# Interface mutations in a minibinder against a DUF7336 domain-containing protein

The target is a DUF7336 domain-containing protein from Selenomonas.

Target sequence: MEYCYELGHYYENERGMDIFKILGIFSTREKAEQAQIMYSKKPGFRDYPMDCFYIDKHHINIGSWDTGFVHDDDDDFDE

Starting binder sequence: SEEQLELLIKMLNRLSDKAEDRGLDMREIRQVQTQIIIMFMQALDDKERFKVNVVKFTEKAEKEFSPEEVELVSEFIEEMEELLQ

A model of the two together, with the target as the first chain:
Amino acid sequence: MEYCYELGHYYENERGMDIFKILGIFSTREKAEQAQIMYSKKPGFRDYPMDCFYIDKHHINIGSWDTGFVHDDDDDFDE
Amino acid sequence: SEEQLELLIKMLNRLSDKAEDRGLDMREIRQVQTQIIIMFMQALDDKERFKVNVVKFTEKAEKEFSPEEVELVSEFIEEMEELLQ
């Protein structure tokens, strides 16, 4: 498996805290998108904008964790 | 395995919940969760790779994170190792 797709939900609460929850990890983006639709109808999720869901693609077989932790770069997360 | 993946997701969400309760930097915790996901998926293929990557990950975290963050992350790395048995 070369890639996986993480579905999650993220928002900033009224205290300014980042609230995120990982909902599933899938072998294709299509499966993650189908799961997103399912979760968007559930209590606790349906009252939030669809933009709170995210699908992150992870490259599993790059094999190197040499770059350290990324900060101050917004390219992977647009809000 | 599907069961292991469900346990991983629960573990990662517990990490997030505890990090929020402790007031930690959630951007950093999100990066930790991403690396754990990648290491877990790699370990399903090759467990030797997981052991090497956990050591590298832990060494960098100790240099870049606060002691509170390192302690929390280490607890969850140990849980992940047990999941992969």
């Amino acid at each position: 498996m070369e890639y996986c797709y993480e579905l999650g939900h993220y928002y900033e609460n009224e205290r300014g805290m980042d609230i995120f929850k990982i909902l599933g990890i899938f072998s294709t983006r299509e499966k993650a998108e189908q799961a997103q639709i399912m979760y968007s109808k559930k209590p606790g999720f349906r009252d939030y904008p669809m933009d709170c869901f995210y699908i992150d693609k992870h490259h599993i077989n790059i094999g190197s964790w040499d770059t350290g932790f990324v900060h101050d770069d917004d390219d992977d997360f647009d809000e | 395995s599907e069961e292991q993946l469900e346990l991983l997701i629960k573990m990662l969400n517990r990490l997030s919940d505890k990090a929020e309760d402790r007031g930690l930097d959630m951007r950093e915790i999100r990066q930790v969760q991403t690396q754990i996901i990648i290491m877990f998926m790699q370990a399903l293929d090759d467990k030797e790779r997981f052991k090497v990557n956990v050591v590298k990950f832990t060494e960098k975290a100790e240099k870049e994170f606060s002691p509170e963050e390192v302690e929390l992350v280490s607890e969850f790395i140990e849980e992940m190792e047990e999941l992969l048995q």

All structures and outcomes described here come from computational prediction and assessment of the interface, not from measurement.

## 1. F57W + E64T

The starting design is the first template. Binder Phe57 and Glu64, in helix 3, both lie against target Phe69, and Glu64 also hydrogen bonds to its backbone. Predicted binding is essentially unchanged, and the template is kept. The binder shifts position, and neither Trp57 nor Thr64 holds a steady contact, which suggests that these interactions with target Phe69 are dispensable.

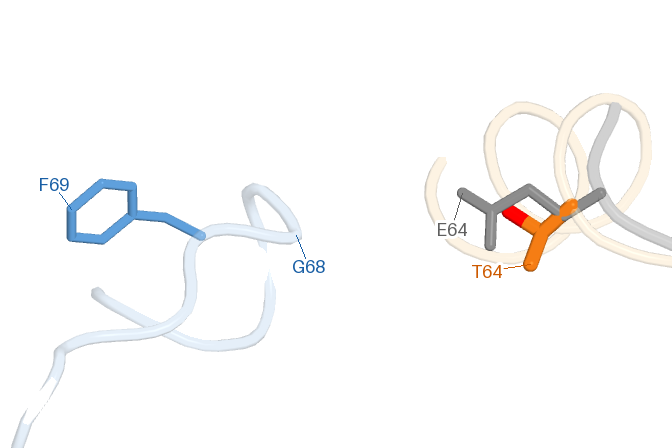
E64T beside target Gly68 and Phe69, with the old side chain in gray, the new one in orange and target residues in blue. Each close-up shows one of several predicted models, with close polar atoms joined by dashes; the text goes by what most predictions agree on, which may be fewer bonds.

## 2. K60R + F65L

Binder Lys60, in helix 3, rests on target Trp65, while the binder's loop residue Phe65 meets target Phe69. The pair is predicted to be harmless but is not adopted. Arg60 only grazes target Phe69, and Leu65 has no lasting contact. Neither original interaction appears to contribute much.

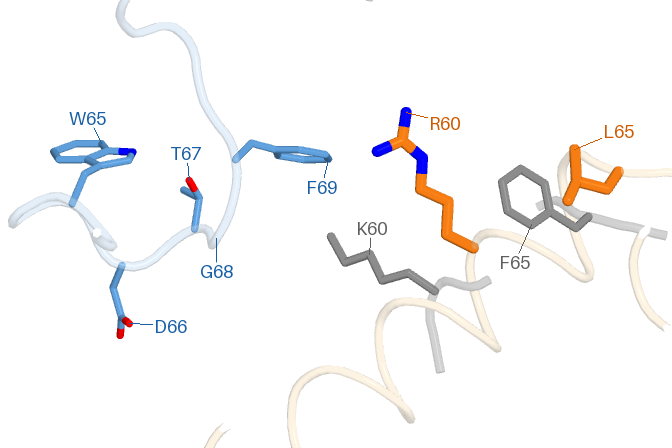
K60R and F65L with the target segment from Trp65 to Phe69.

## 3. Q33H + F57M

Binder Gln33, in helix 2, contacts target Ile22, and binder Phe57 contacts target Phe69. Predicted affinity falls, so the template stands. His33 reaches target Phe20 as well as Ile22, Met57 merely brushes target Trp65, and binder Arg30 loses its salt bridge to target Glu6. Since variant 1 tolerates replacing Phe57, disturbance around Arg30 is a plausible cause, although the two mutations are not separated.

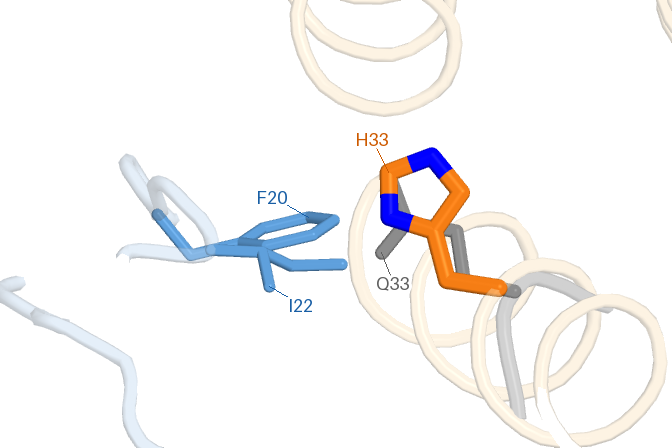
Q33H with target Phe20 and Ile22.

## 4. E20V + K60V

In helix 1, binder Glu20 lies across target strand residues Met17 and Ile19; binder Lys60 touches target Trp65. There is no appreciable predicted gain or loss, and the template is retained. Val20 keeps the same partners, Val60 moves to target Phe69, and binder Ile37 gains contact with target His58. Valine suits nonpolar neighbors, but may be too short at position 20 to cover more of them than glutamate does.

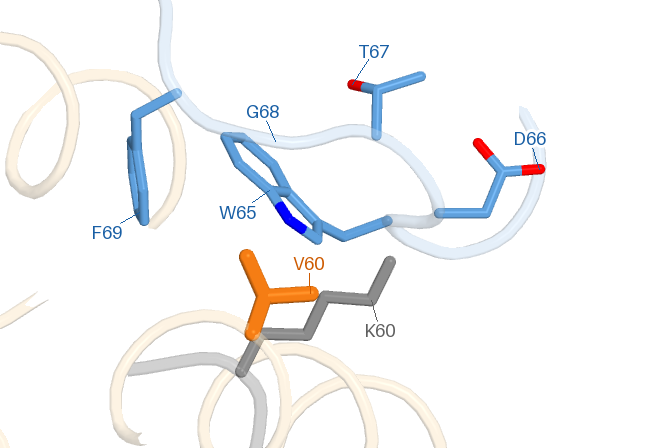
K60V alongside target residues Trp65 through Phe69.

## 5. S16Y + R30F

Binder Ser16, in helix 1, hydrogen bonds to the backbone of target Phe20. Binder Arg30, in helix 2, forms salt bridges with target Glu6 and Asp56 and leans on target Phe20 and Tyr54. The variant is expected to be a weaker binder and is set aside.

Tyr16 contacts target Phe20 and Ile22, and Phe30 keeps both aromatic partners, but the polar bonds at both positions disappear. Elsewhere, binder Gln33 gains hydrogen bonds to target Glu6 and Tyr54, while binder Ile38 leaves target His58. The new interactions probably fail to repay the lost hydrogen bond and charge pairing.

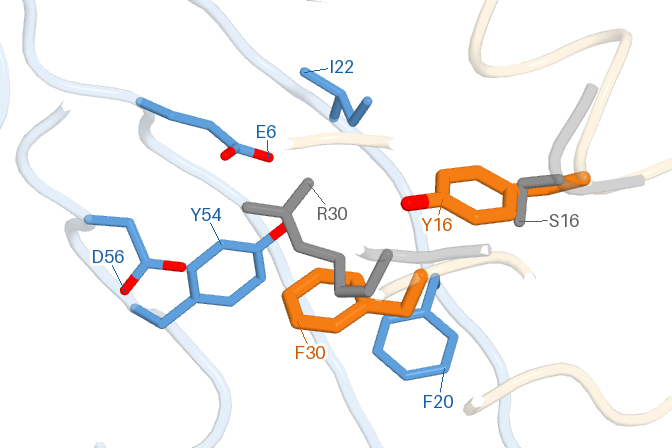
R30F and S16Y among target Glu6, Phe20, Ile22, Tyr54 and Asp56.

## 6. R30H + Q35K

Both mutations fall in binder helix 2, where Arg30 pairs with target Glu6 and Asp56 and Gln35 skims target Trp65. Predicted affinity holds about level, and neither mutation is carried forward.

His30 hydrogen bonds to target Glu6 and Tyr54 while preserving the aromatic packing, and Lys35 meets target Phe69. Binder Arg27 gains a hydrogen bond to target Tyr10 and a salt bridge to Asp18, whereas binder Asn13 loses its packing against target Lys21 and Ile22. The new polar bonds may offset these losses and that of the Arg30 salt bridges.

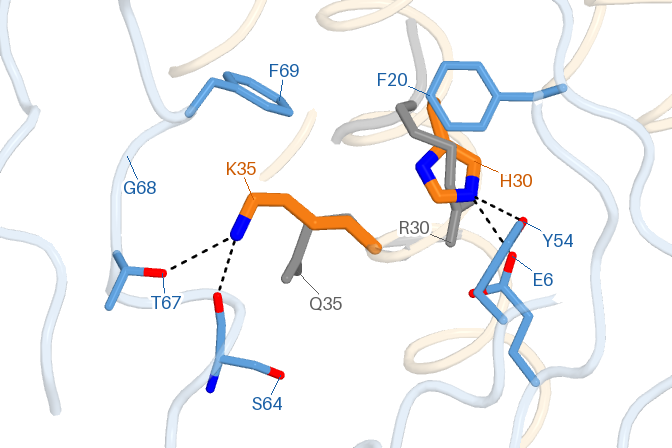
R30H and Q35K with target residues including Glu6, Phe20, Tyr54 and Phe69.

## 7. L5A + E64L

Binder Leu5, early in helix 1, covers target Ile25, and binder Glu64 engages target Phe69. Predicted binding is weaker, leaving the template in place. Neither new residue maintains a target contact, and binder Ile9 also parts from target Ile25. Because variant 1 loses the Glu64 contacts without penalty, uncovering this hydrophobic strand residue is the likelier explanation.

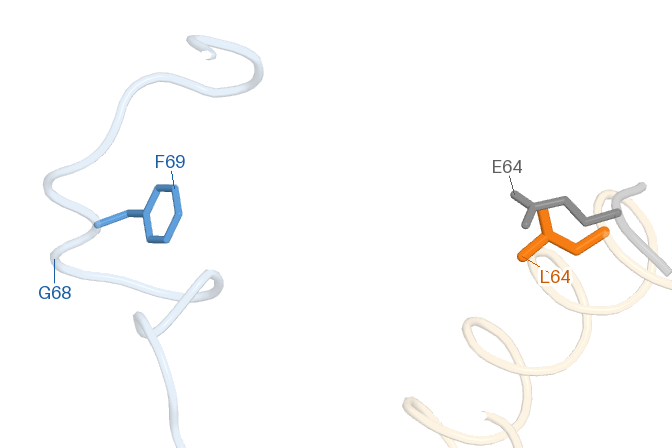
E64L near target Gly68 and Phe69.

## 8. E20L + V32A

Binder Glu20 sits on target Met17 and Ile19, while binder Val32, in helix 2, has no consistent target partner. Predicted affinity rises, and this variant becomes the template.

Leu20 retains both partners, Ala32 lightly touches target Phe69, and binder Gln33 loses contact with target Ile22. Leucine plausibly buries more of the hydrophobic patch than the valine of variant 4, without the cost of desolvating glutamate's charge. A contribution from V32A cannot be excluded.

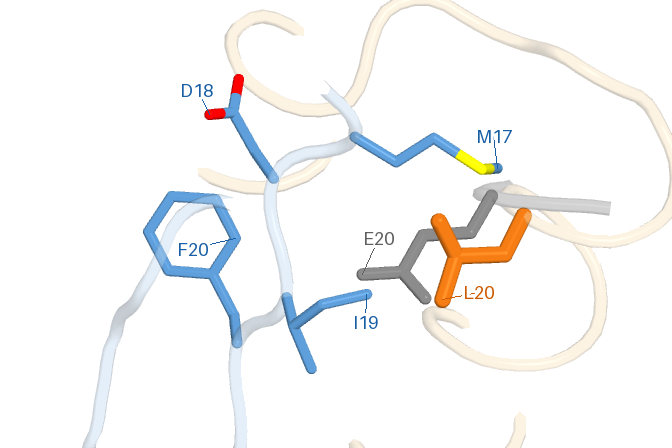
E20L against the target strand from Met17 to Phe20.

## 9. A32I + I37V

In binder helix 2, Ala32 is at the edge of contact with target Phe69, and Ile37 lies against target Glu6 and Ile25. The combination is predicted to be harmful and is dropped. Ile32 finds no steady partner, and Val37 keeps target Ile25 but no longer reaches Glu6. The missing methyl group may loosen packing on the target's strands, even though binder Gln33 and Phe57 gain contacts with target Ile22 and Trp65, respectively.

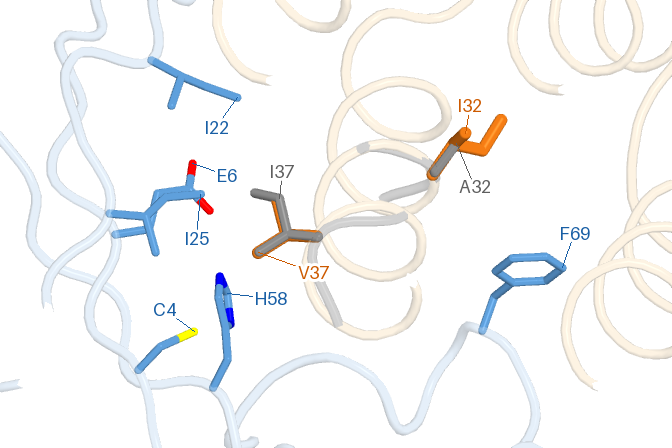
I37V and A32I with target Cys4, Glu6, Ile22, Ile25, His58 and Phe69.

## 10. D45E + V55A

Neither binder Asp45, in helix 2, nor Val55, in helix 3, is in steady contact with the target. Predicted binding stays about the same, as does the template. The longer Glu45 hydrogen bonds to the backbone of target Met1, while Ala55 remains unengaged. A bond at a chain end probably competes with water and adds little.

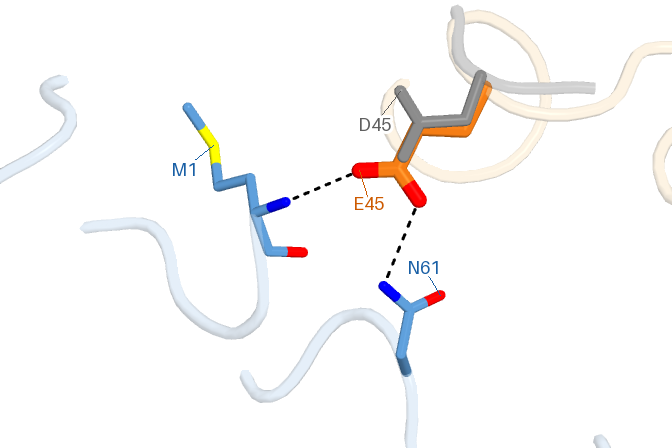
D45E with target Met1 and Asn61.

## 11. N13D + Q31E

Binder Asn13, in helix 1, nestles against target Lys21 and Ile22 and hydrogen bonds to the Ile22 backbone. Binder Gln31, in helix 2, now only grazes target Val70. The result is a predicted loss, and the template is kept.

Asp13 forms a salt bridge with target Lys21 but gives up the backbone bond, and Glu31 has no stable contact. The binder shifts, and its Leu5 leaves target Ile25. Aspartate lacks asparagine's amide donor, which may be what aligns helix 1 with the target strand.

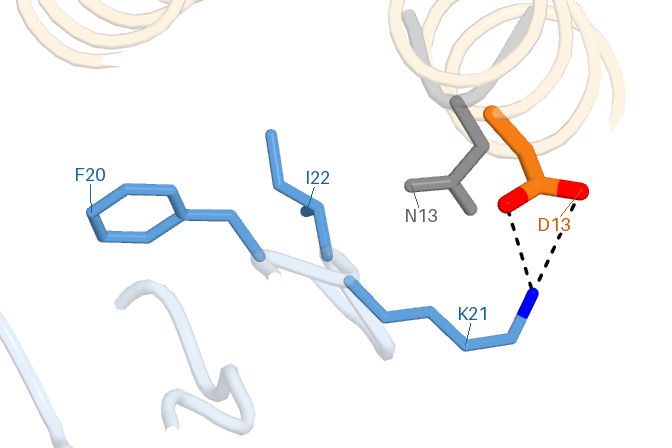
N13D beside target Phe20, Lys21 and Ile22.

## 12. R30H + M41F

Binder Arg30 pairs with target Glu6 and Asp56, rests on target Phe20 and Tyr54, and hydrogen bonds to the latter. Farther along helix 2, Met41 touches target Met1 and Ile60. Together the mutations are predicted to be helpful, and both enter the template.

Phe41 keeps methionine's partners and adds target Cys4 and Ile25. His30 retains the aromatic packing and hydrogen bonds to target Glu6 and Tyr54, while binder Arg27 engages target Tyr10 and Phe20. Since R30H is part of the neutral variant 6, fuller packing by Phe41 is the likelier source of the gain, though neither mutation is tested alone.

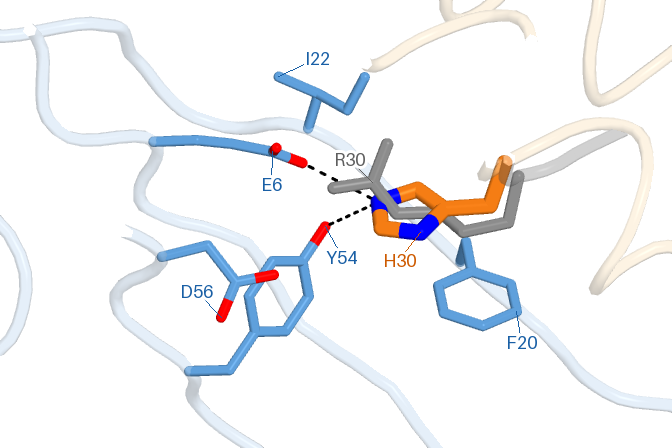
R30H among target Glu6, Phe20, Ile22, Tyr54 and Asp56.

## 13. I9L + F41L

Binder Ile9, in helix 1, spans target Ile22, Gly24 and Ile25, and binder Phe41 sits among target Met1, Cys4, Ile25 and Ile60. Predicted affinity falls sharply, and the variant is discarded. Leu9 loses target Ile22, as does the packing from binder Leu12 and Asn13, and Leu41 loses target Met1 and Ile25. Both replacements are hydrophobic, so shape and size appear to matter at one or both sites.

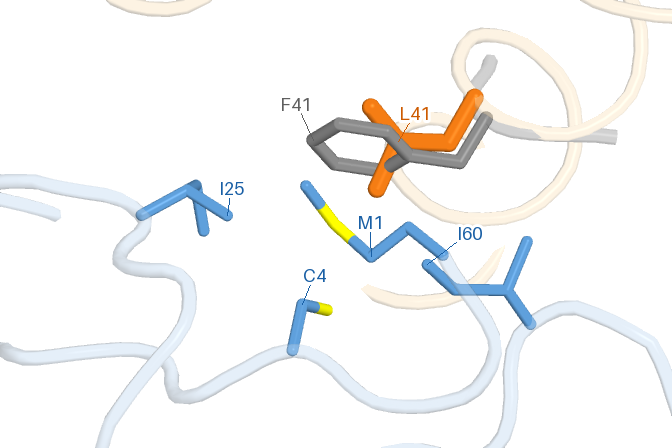
F41L with target Met1, Cys4, Ile25 and Ile60.

## 14. S16A + D45E

In this template, binder Ser16 has only marginal contact with target Phe20, and binder Asp45 has no regular partner. Predicted binding is weaker, so neither mutation is kept. Ala16 still skims target Phe20, and Glu45 again bonds to the target Met1 backbone. Binder Asn13 and Arg27 lose packing against target Ile22 and Phe20, respectively. These indirect changes may matter, as the mutated residues' own contacts do not explain the loss.

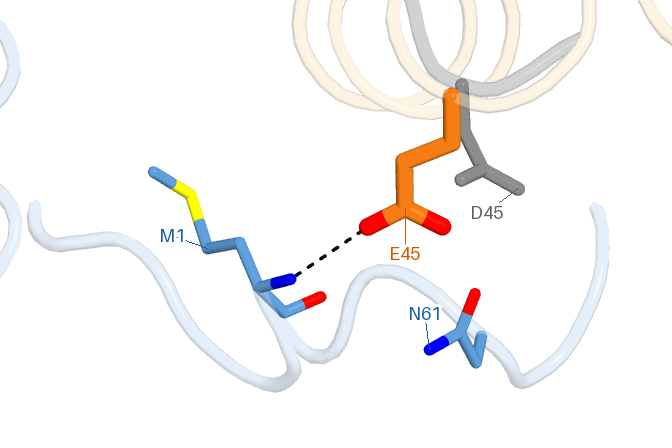
D45E near target Met1 and Asn61.

## 15. N13M + I37Y

Binder Asn13 holds the backbone of target Ile22, and binder Ile37 contacts target Glu6 and Ile25. This variant is expected to be a much weaker binder and is not retained.

Tyr37 hydrogen bonds to target Glu6 and His58 and also touches target Ile22 and Ile25. Met13, however, trades the backbone bond for contact with target Leu23, and binder Leu5, Ile9 and Ile38 lose target Ile25, Ile22 and Ile60, respectively. The bulky ring may pry the surfaces apart just as helix 1 loses its polar anchor.

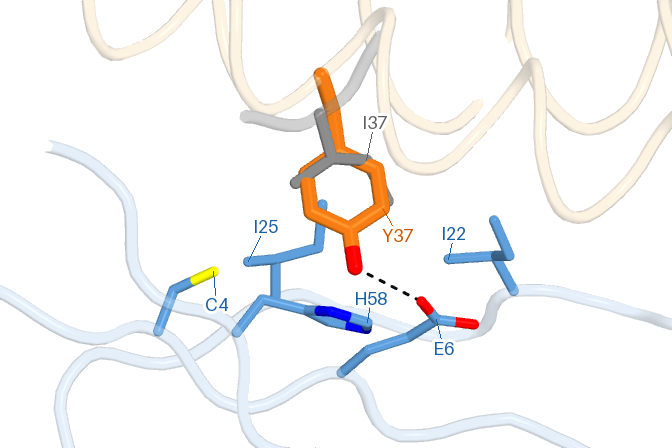
I37Y among target Cys4, Glu6, Ile22, Ile25 and His58.

## 16. I9L + L20A

Along binder helix 1, Ile9 covers target Ile22, Gly24 and Ile25, and Leu20 covers target Met17 and Ile19. The predicted loss is large, and the template stands. Leu9 retains only target Ile25, and Ala20 scarcely reaches target Met17, so reduced hydrophobic burial is the probable cause. Both variants containing I9L fare very poorly, which implicates that mutation without isolating it.

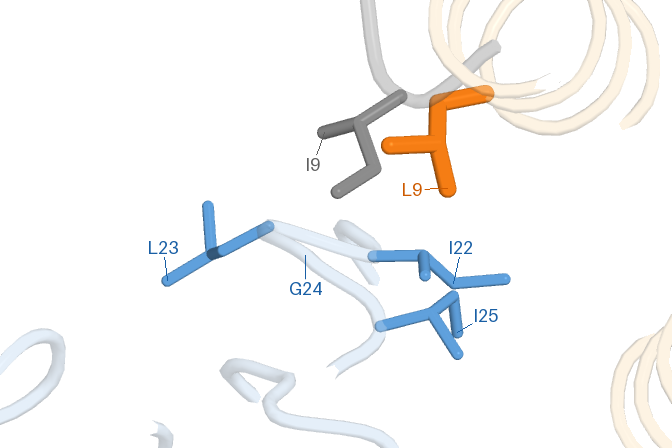
I9L against target residues Ile22 through Ile25.

## 17. H30F + F41W

Binder His30 hydrogen bonds to target Glu6 and Tyr54, while binder Phe41 lies among target Met1, Cys4, Ile25 and Ile60. The pair is predicted to be very harmful and is rejected. The binder repositions, leaving Phe30 with only target Phe20 and Trp41 with no stable contact, although binder Asp17 and Thr34 gain polar links to target Lys21 and Glu6, respectively. Phenylalanine cannot supply histidine's hydrogen bonds, and tryptophan may be too large for its site; either could drive the loss.

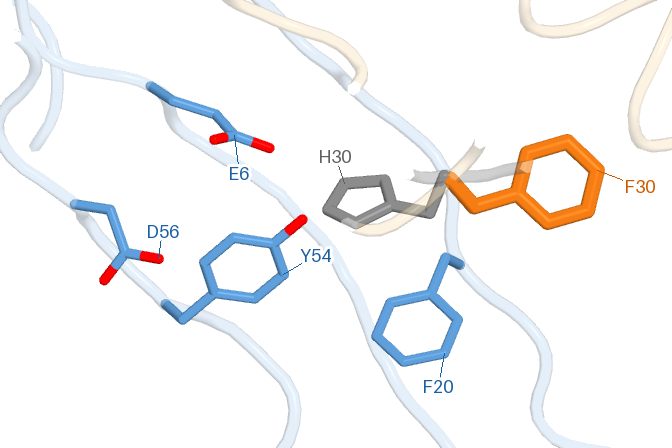
H30F with target Glu6, Phe20, Tyr54 and Asp56.

## 18. N53H + F57I

Binder Asn53 and Phe57, in helix 3, both rest on target Trp65 in this template. Predicted affinity falls, and the template is unchanged. Ile57 stays on the tryptophan, joined by binder Gln31 and Phe65, but His53 disengages, and binder Asn13 loses its packing against target Ile22. These mixed changes offer no clear explanation.

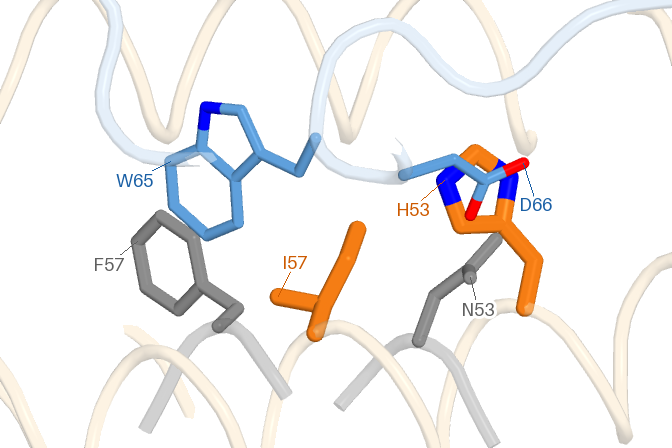
F57I and N53H beside target Trp65 and Asp66.

## Final design and interface preferences

The best design is variant 12, which carries E20L + R30H + V32A + M41F. Its predicted binding is far stronger than that of the starting design, and its interface is modelled with confidence.

Final binder sequence: SEEQLELLIKMLNRLSDKALDRGLDMREIHQAQTQIIIMFFQALDDKERFKVNVVKFTEKAEKEFSPEEVELVSEFIEEMEELLQ

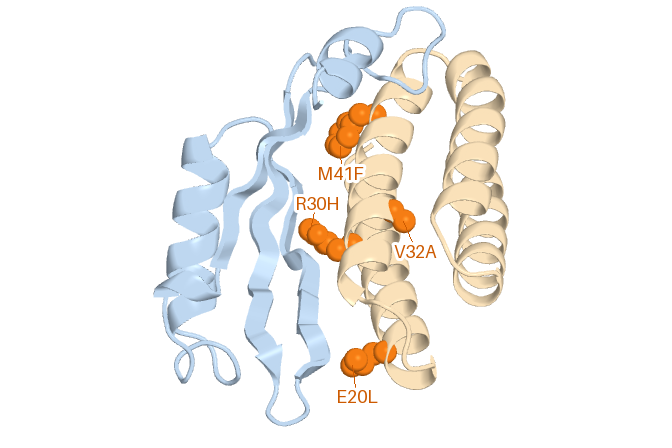
The whole final complex, with the target in pale blue, the binder in pale orange and side chains that differ from the start as orange spheres.

The predictions favor closely fitted hydrophobic coverage of the target's strands by binder helices 1 and 2, although paired mutations make each individual preference an inference. On helix 1, this means Leu5, the β-branched Ile9 and Leu12 over target Ile22, Gly24 and Ile25, with a leucine-sized side chain at position 20 against target Met17 and Ile19. Between them, binder Asn13 supplies a neutral amide for the target Ile22 backbone.

On helix 2, the predictions favor Ile37 against target Glu6 and Ile25, and Phe41 among target Met1, Cys4, Ile25 and Ile60. Binder position 30 suits histidine or arginine, which can both lie against target Phe20 and Tyr54 and offer target Glu6 a polar partner. With histidine there, binder Arg27 also engages target Tyr10 and Asp18. Helix 3 gathers around target Trp65, whereas contacts with target Phe69 appear expendable.

The changes to avoid, as they accompany predicted losses, are shortening binder positions 5 or 37, alanine at 20, leucine at 9, replacing Asn13, phenylalanine at 30, tyrosine at 37, and leucine or tryptophan at 41. In these models, an added salt bridge or hydrogen bond does not make up for disrupted packing around target Ile22 and Ile25.